# Nanobody variants against a bacterial cupin type-2 domain-containing protein

Target, a bacterial cupin type-2 domain-containing protein: MADGGMNVTKFEFKSHDSPDEVRAPDKTRVEVVRLAGFTLGRLNMEPGWRWSECVKPVVKTDSCQVSHVGYVVSGALTVRLNDGTEKTLKKGASYTIPPGHDAWVEGNERFVCIEVMSAEQYAKPA

Starting nanobody (VHH): EVKLVESGGGLVQPGGSLRLSCAASGFTFSINLMGWYRQTPGKQRDLVADILSSGAPSYGDSVKGRFTISRDNTKNTVYLQMNSLKPEDTAVYYCAAAFKYYTGYLYWGQGTQVTVSS

The predicted pose of the binder on its target:
């Protein structure tokens, strides 16, 4: 039945303009919307944003260790994997980014994306 | 310890104005975001407005055109000018801030009551 699909049991809608939560790490604004069974974030990263400058000083890992699944709404973001693979994500792209990367916003346009914040945001019973 | 201190709440008639202020202190890191949320009993906190250190603002739909957010980065203070107030604006207004050194989670003030009633 759930062949790689989601299990959604009710009709919900929410706007990222009225999010359930806002997070704002350096040069970033994240609008978090929680729906039944999963969480979406709209991420807004300013020109000049770079993970190794804006996030690394806080998390203190050599590279970003978070998995990302998302879609680019506007702007451009270059992702560099630890193995040297480099790709620029542009408007209209869907993407996955494995752990072990750096990333930076290209140009003077804000980078905007929608990311699925997986089941780790899902509250688990004790 | 990080502290966010709100002021400027109170009772006002419909169509009136109020100006909220929030000063942040007790920190050694730069602030990225300051803003305001509001909450009525039994509901979640809703975004009213926020503003990044760059000056880029965001507004909730119900307040666009009536409220203006601004900040003074040298004083770590955010202001909310609320004009054309309506009874629906009655709520506890919470100051919020996110610091650059952290995962970006919001710190919250204690809240200030705004009541719009004739």
């Amino acid at each position: 039945m759930a062949d790689g699909g989601m299990n959604v049991t009710k009709f919900e809608f929410k706007s990222h303009d009225s999010p359930d939560e806002v997070r704002a790490p350096d040069k970033t604004r994240v609008e978090v919307v929680r729906l039944a069974g999963f969480t979406l974030g709209r991420l807004n990263m300013e020109p000049g944003w770079r993970w190794s400058e804006c996030v690394k000083p806080v998390v203190k890992t050599d590279s970003c260790q978070v998995s990302h699944v998302g879609y680019v709404v506007s702007g451009a973001l270059t992702v560099r994997l630890n193995d040297g693979t480099e790709k620029t994500l542009k408007k209209g792209a869907s993407y996955t980014i494995p752990p072990g990367h750096d990333a930076w916003v290209e140009g003077n346009e804000r980078f905007v994306c929608i990311e699925v914040m997986s089941a780790e945001q899902y509250a688990k019973p004790a | 310890e990080v502290k966010l201190v709100e002021s400027g709440g109170g009772l006002v008639q419909p169509g009136g104005s109020l100006r909220l202020s929030c000063a942040a202190s007790g920190f050694t890191f730069s602030i990225n975001l300051m803003g305001w949320y509001r909450q009525t009993p039994g509901k979640q906190r809703d975004l009213v407005a926020d503003i990044l250190s760059s000056g880029a603002p965001s507004y909730g739909d119900s307040v666009k055109g009536r409220f203006t957010i601004s900040r003074d980065n040298t004083k770590n203070t955010v202001y909310l000018q609320m004009n054309s107030l309506k009874p629906e604006d009655t709520a506890v207004y919470y100051c919020a801030a996110a610091f650059k050194y952290y995962t970006g989670y919001l710190y919250w003030g204690q809240g200030t009551q705004v009541t719009v009633s004739s």

The site centred on target residues V22 to R29, two stretches of strand joined by the loop A24 to K27. In the starting nanobody, N32 hydrogen-bonded to the target backbone there, and L33 lay against target A24 and R29. Binder D50 and K100 formed salt bridges with target R29 and D26, respectively. Numbering is sequential along each chain and follows no antibody scheme.

All structures and outcomes were computed, so statements about binding describe a predicted interface that no experiment has checked. Each mutant was made from, and compared with, the baseline, meaning the best design up to that point. All mutations were in the binder.

Mutant 1 combined A56S in CDR2 with A98L in CDR3. The alanines had only grazed target R110 and A24, respectively. The pair underperformed the baseline by a wide margin in silico. No reliable pose emerged. Leucine may have crowded target A24, although its effect could not be separated from the serine's.

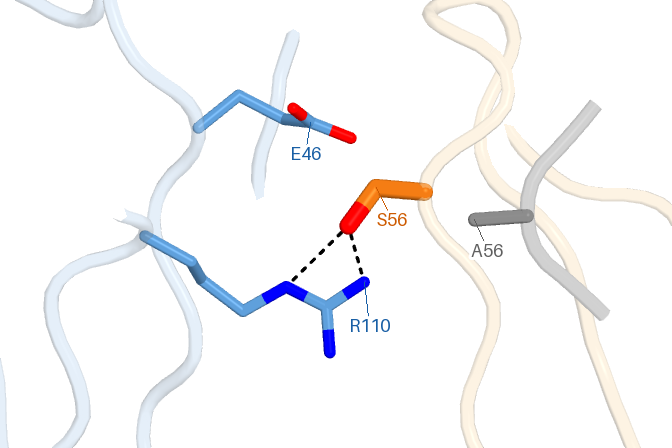
A56S beside target E46 and R110, with the old side chain in gray, the new one in orange and target residues in blue. In every panel, a dashed line is a polar contact in that particular model; the description keeps to bonds found in a majority of the models.

Mutant 2 carried A98G, removing a methyl group from a residue in marginal contact with target A24. By the model it was more likely to bind, and it became the baseline. Glycine touched A24 just as lightly, but the pose shifted, so extra room or backbone freedom may have let the nanobody settle differently.

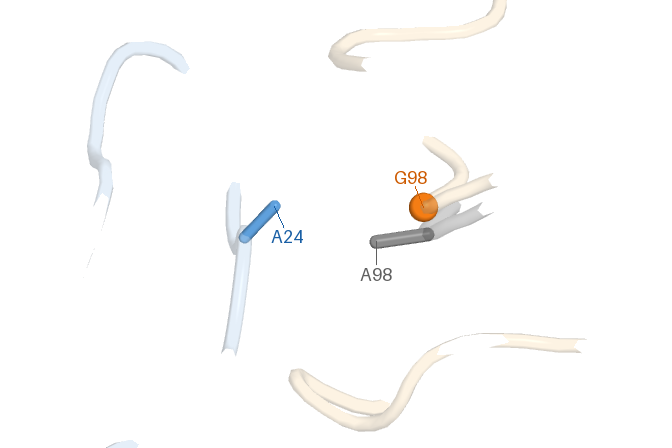
A98G beside target A24.

Mutant 3, F99Y, added a hydroxyl to a CDR3 ring that had no consistent contact with the target. It underperformed badly in silico and could not be placed with confidence. Target contacts did not explain this; the phenylalanine may have supported the binder's own loop.

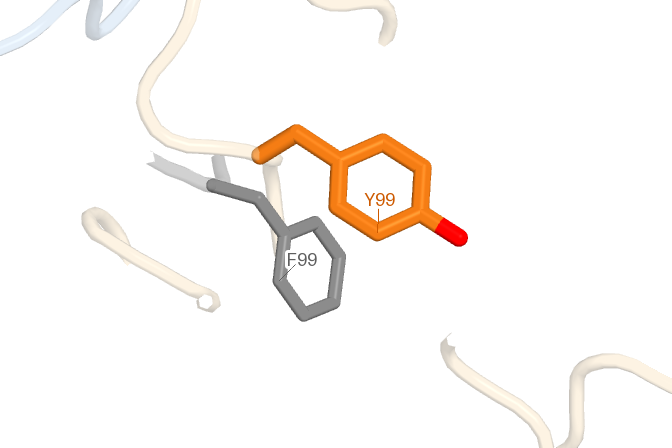
F99Y, with no target residue near enough to draw.

Mutant 4 carried Y105N in CDR3, where tyrosine had rested against target R23 and K124. It performed about level with the baseline in silico and was not kept. In a shifted pose, asparagine met target E21 and hydrogen-bonded to the V22 backbone. Binder Q44, D46 and L47 gained hydrogen bonds to target D20, S18 and D17, respectively, and binder D61 no longer sat near the like-charged D17. However, binder G104 lost its backbone bond to target A24, and L47 its packing against target P19. Gains and losses plausibly cancelled.

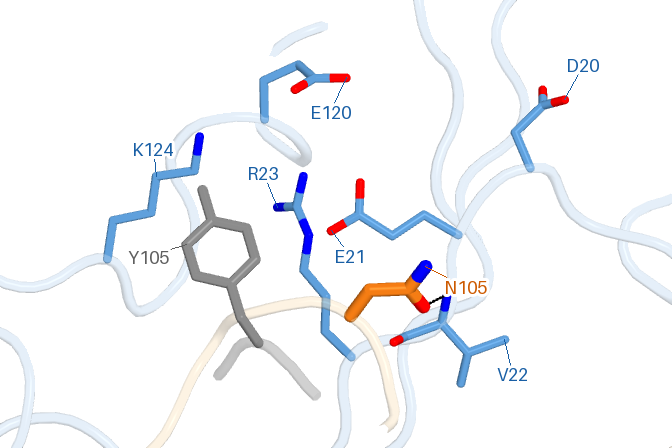
Y105N among target E21, V22, R23 and K124.

Mutant 5, Y102W, enlarged a CDR3 aromatic that had brushed V58 in a target helix. The model rated it far less likely to bind. With no dependable pose to inspect, one possibility is that the indole was too bulky for this edge of the site.

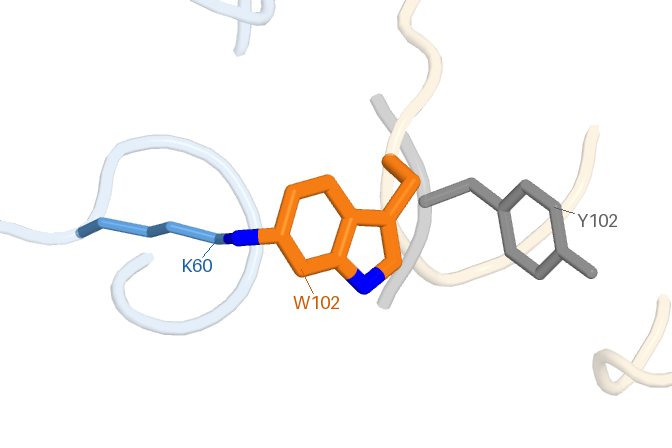
Y102W near target K60.

Mutant 6 paired D50L in CDR2 with T103S in CDR3. The aspartate had packed and formed a salt bridge with target R29, and the threonine had lain against target P125. In silico the mutant underperformed severely, leaving no trustworthy pose. Leucine cannot balance arginine's charge, which is a likely cause, though the lost threonine methyl may also have mattered.

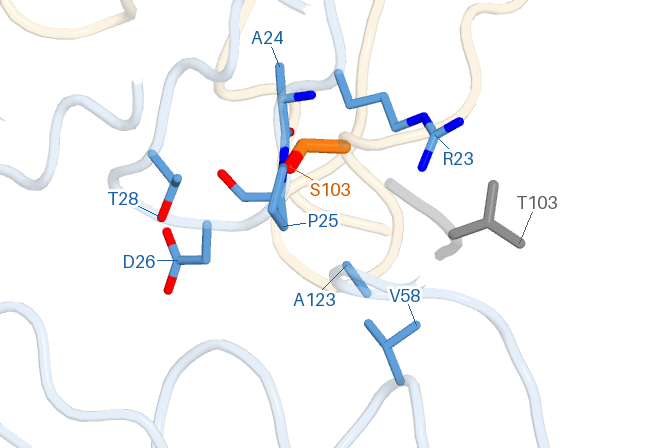
T103S, overlaid on the baseline pose, with target R23 to D26, V58 and A123.

Mutant 7, L33V, shortened a CDR1 side chain that had sat against target A24 and R29. Binding was much less likely, by the model. No convincing complex formed, perhaps because the shorter, β-branched valine could not reach both partners.

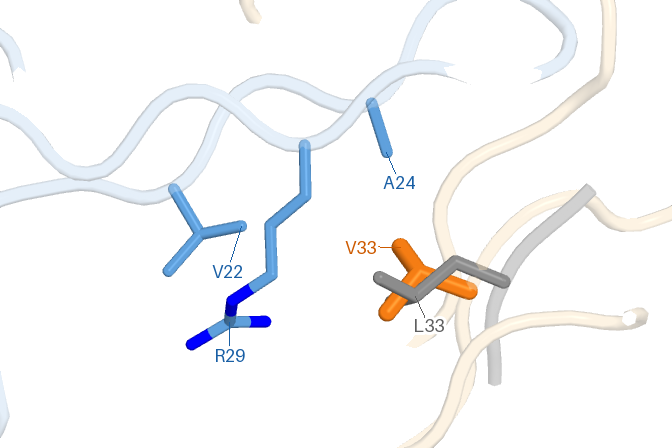
L33V with target V22, A24 and R29.

Mutant 8 introduced G104K in CDR3, where glycine had made a backbone-to-backbone hydrogen bond with target A24. It greatly underperformed in silico, and its placement was uncertain. Such a bond brings two main chains close together, probably leaving little room for lysine.

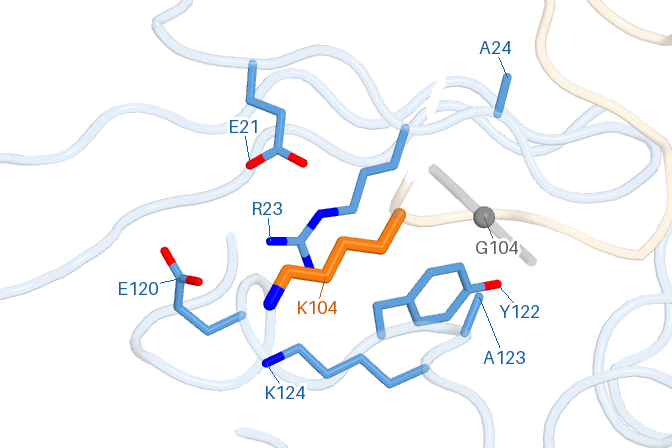
G104K, overlaid on the baseline pose, near target E21, R23, A24 and Y122 to K124.

Mutant 9 carried L106W at a CDR3 position that had made hydrophobic contact with target V22. By the model, it was far less likely to bind. The pose was unresolved, and the rigid indole may not have fitted where leucine did.

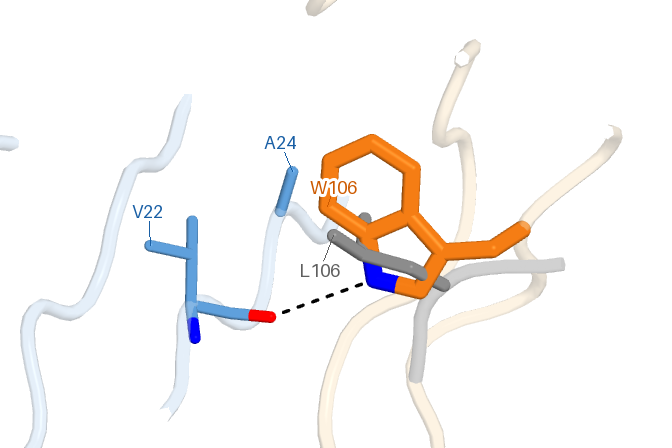
L106W beside target V22 and A24.

Mutant 10 combined S58N in CDR2 with Y102D. The old residues had lightly touched target R29 and V58, respectively. This mutant underperformed in silico. Asparagine packed more fully against R29 and aspartate still skimmed V58, so the contacts offered no clear explanation, and neither mutation could be blamed alone.

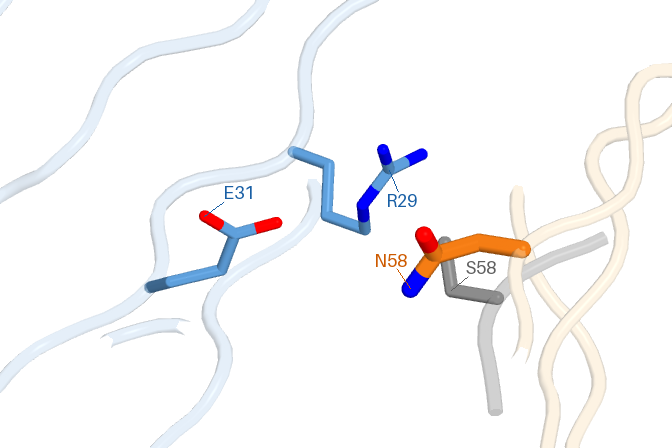
S58N beside target R29 and E31.

Mutant 11 joined N32I in CDR1 to K100S in CDR3. N32 had hydrogen-bonded to the backbone of target A24, P25, K27 and T28, and both old residues had leaned on target D26. The result was a large underperformance in silico, without a reliable pose. Isoleucine's side chain cannot form those bonds, and serine removed a positive charge near D26; either loss could have been responsible.

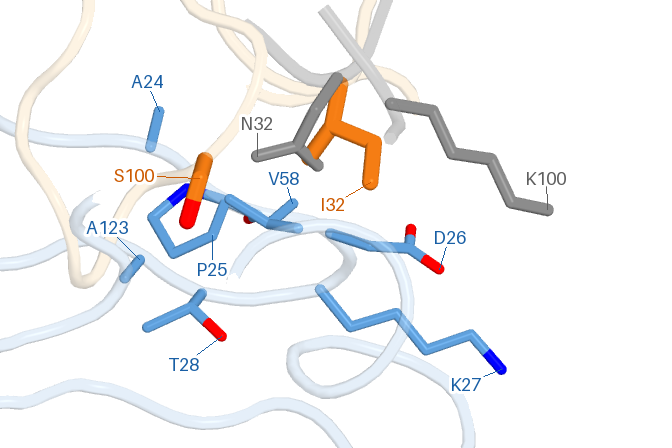
N32I and K100S, overlaid on the baseline pose, along target A24 to T28.

Mutant 12, L106H, put a polar ring in place of the leucine lying against target V22. The model judged it less likely to bind. Histidine held no lasting target contact. Binder S58 gained packing on target R29, but binder L33, G104 and Y105 lost their contacts with target R29, A24 and R23, respectively. Leucine may therefore have helped to seat the wider interface.

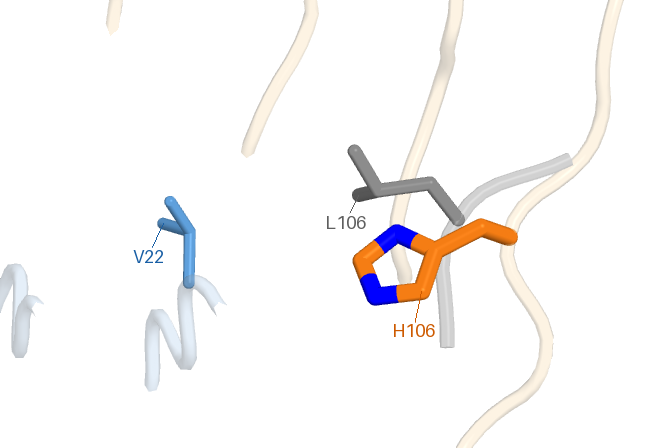
L106H near target V22, with the baseline binder overlaid on the mutant's pose.

Mutant 13 carried S58N and G104N. The serine had grazed target R29, while the glycine had bonded to the backbone of target A24. It underperformed heavily in silico and had no credible pose. Together with mutant 8, this suggested that position 104 had little tolerance for a side chain, although S58N may have contributed.

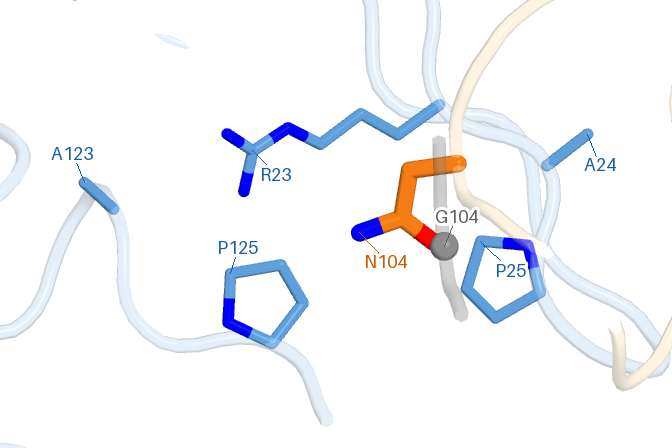
G104N with target R23, A24, P25, A123 and P125.

Mutant 14 paired N32Y with Y105K. The asparagine had bonded to the target loop's backbone, and the tyrosine had packed against target R23 and K124. Binding became far less likely, by the model, and no pose was secure. A ring at 32 may have been too large for the loop, or lysine may have been repelled by the two basic residues.

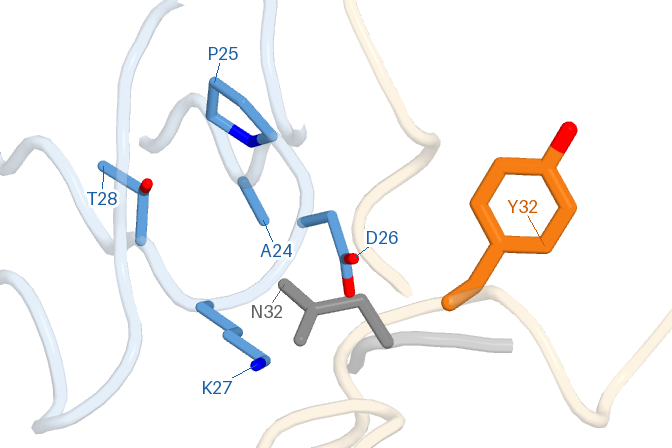
N32Y along target A24 to T28.

Mutant 15, Y102S, removed the ring that had brushed target V58. It outperformed the baseline in silico and was carried forward with A98G. Serine touched V58 equally lightly, so contacts did not account for the gain. A preference for a small, neutral residue would fit this result and those with tryptophan and aspartate.

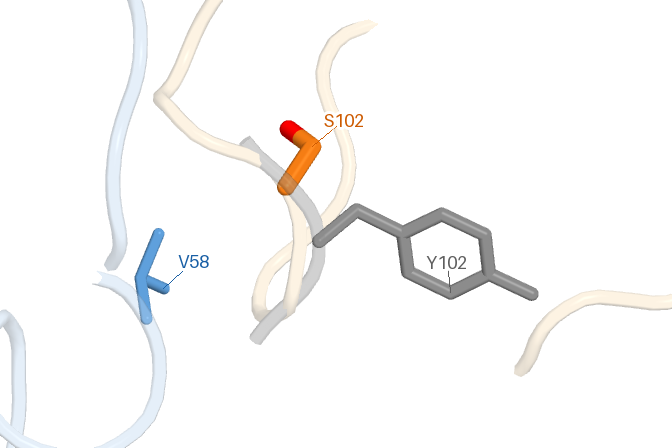
Y102S beside target V58.

Mutant 16 combined L52Y in CDR2 with L106I. L52 had rested on target E46, while L106 by then only skimmed target V22 and A24. The model found the pair much less likely to bind and gave no dependable pose. Added bulk at 52 or altered branching at 106 could have disturbed the fit.

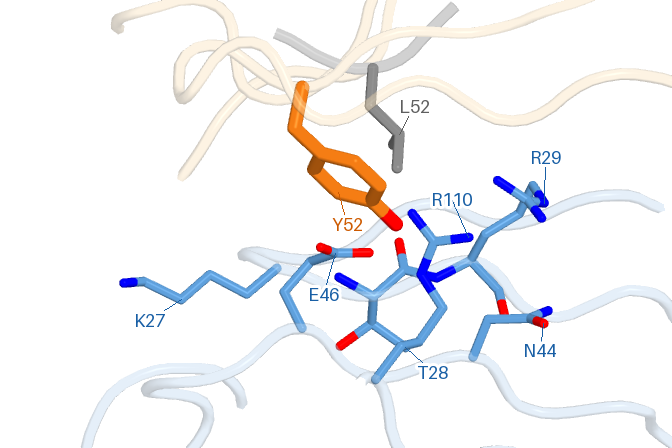
L52Y near target K27 to R29, E46 and R110.

Mutant 17 carried G98A, restoring the starting alanine, and Y105T. The glycine no longer had a consistent target contact, and the tyrosine lay against target E21 and R23. By the model this mutant was more likely to bind, and both mutations entered the baseline. Alanine packed against target A24, while threonine only brushed E21 and R23. Given mutant 2, the value of a methyl at 98 may have depended on the surrounding loop, or threonine may have supplied the gain.

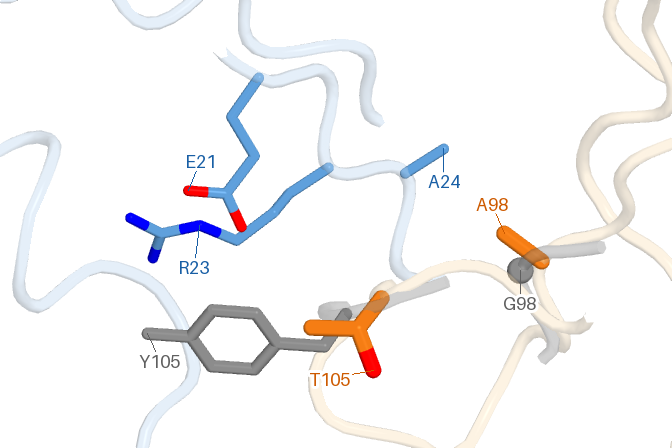
G98A and Y105T with target E21, R23 and A24.

Mutant 18 paired S30G in CDR1 with Y101H in CDR3. The serine had no persistent target contact, and the tyrosine lightly touched target D26 and V58. The pair outperformed the baseline in silico, and both were kept. Glycine also lacked a steady contact, but H101 made a hydrogen bond through its backbone to target D26. Binder N32 gained packing on D26, and binder L47 lost its packing on target P19. A closer fit around D26 may have helped, though neither mutation was tested alone.

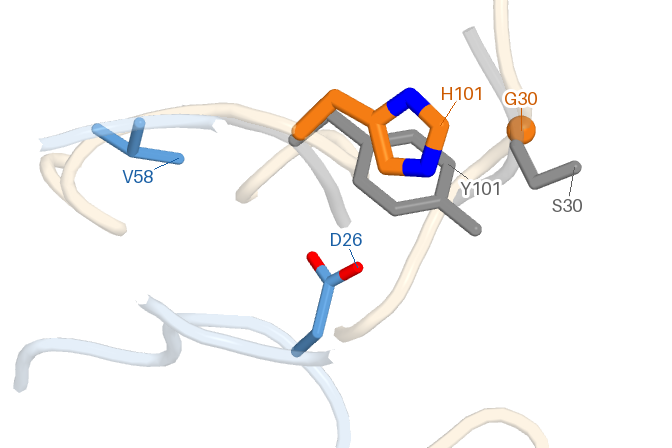
S30G and Y101H with target D26 and V58.

The best design overall was mutant 18, which differed from the start by S30G, Y101H, Y102S and Y105T. It far outperformed the starting nanobody in silico, and its interface was predicted with confidence.

Final nanobody: EVKLVESGGGLVQPGGSLRLSCAASGFTFGINLMGWYRQTPGKQRDLVADILSSGAPSYGDSVKGRFTISRDNTKNTVYLQMNSLKPEDTAVYYCAAAFKHSTGTLYWGQGTQVTVSS

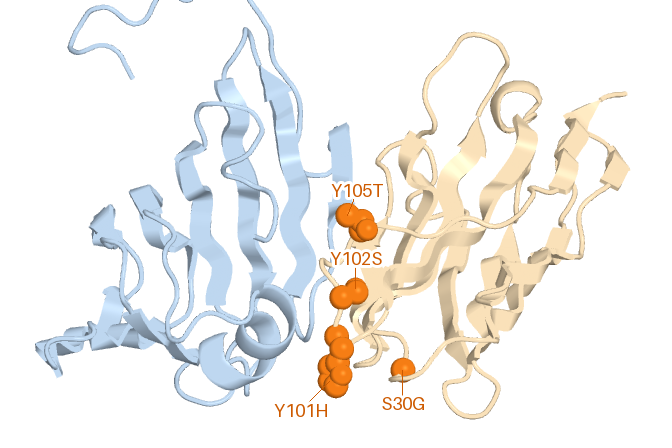
The whole final complex, with the target in pale blue, the binder in pale orange and side chains that differ from the start as orange spheres.

Overall, the predictions favored a binder that fitted closely around target A24 to R29. In the final interface, the N32 amide bonded to the backbone of target A24, L33 spanned target A24 and R29, and the acidic D50 and the S58 hydroxyl engaged R29. Glycine at 104 allowed a second hydrogen bond to the A24 backbone. Binder L52, K100 and T103 added packing against target E46, D26 and P125, respectively. Single mutations supported keeping L33, F99, G104 and L106, whereas the case for N32, D50, L52, S58, K100 and T103 rested on contacts and paired mutations.

Elsewhere in CDR3, the model favored modest size: alanine or glycine at 98, serine at 102 and, each alongside another mutation, histidine at 101 and threonine at 105. It disfavored tryptophan at 102 or 106, histidine at 106, tyrosine at 99, a shorter side chain at 33, replacements for glycine at 104, and combinations that removed the amide at 32 or the negative charge at 50.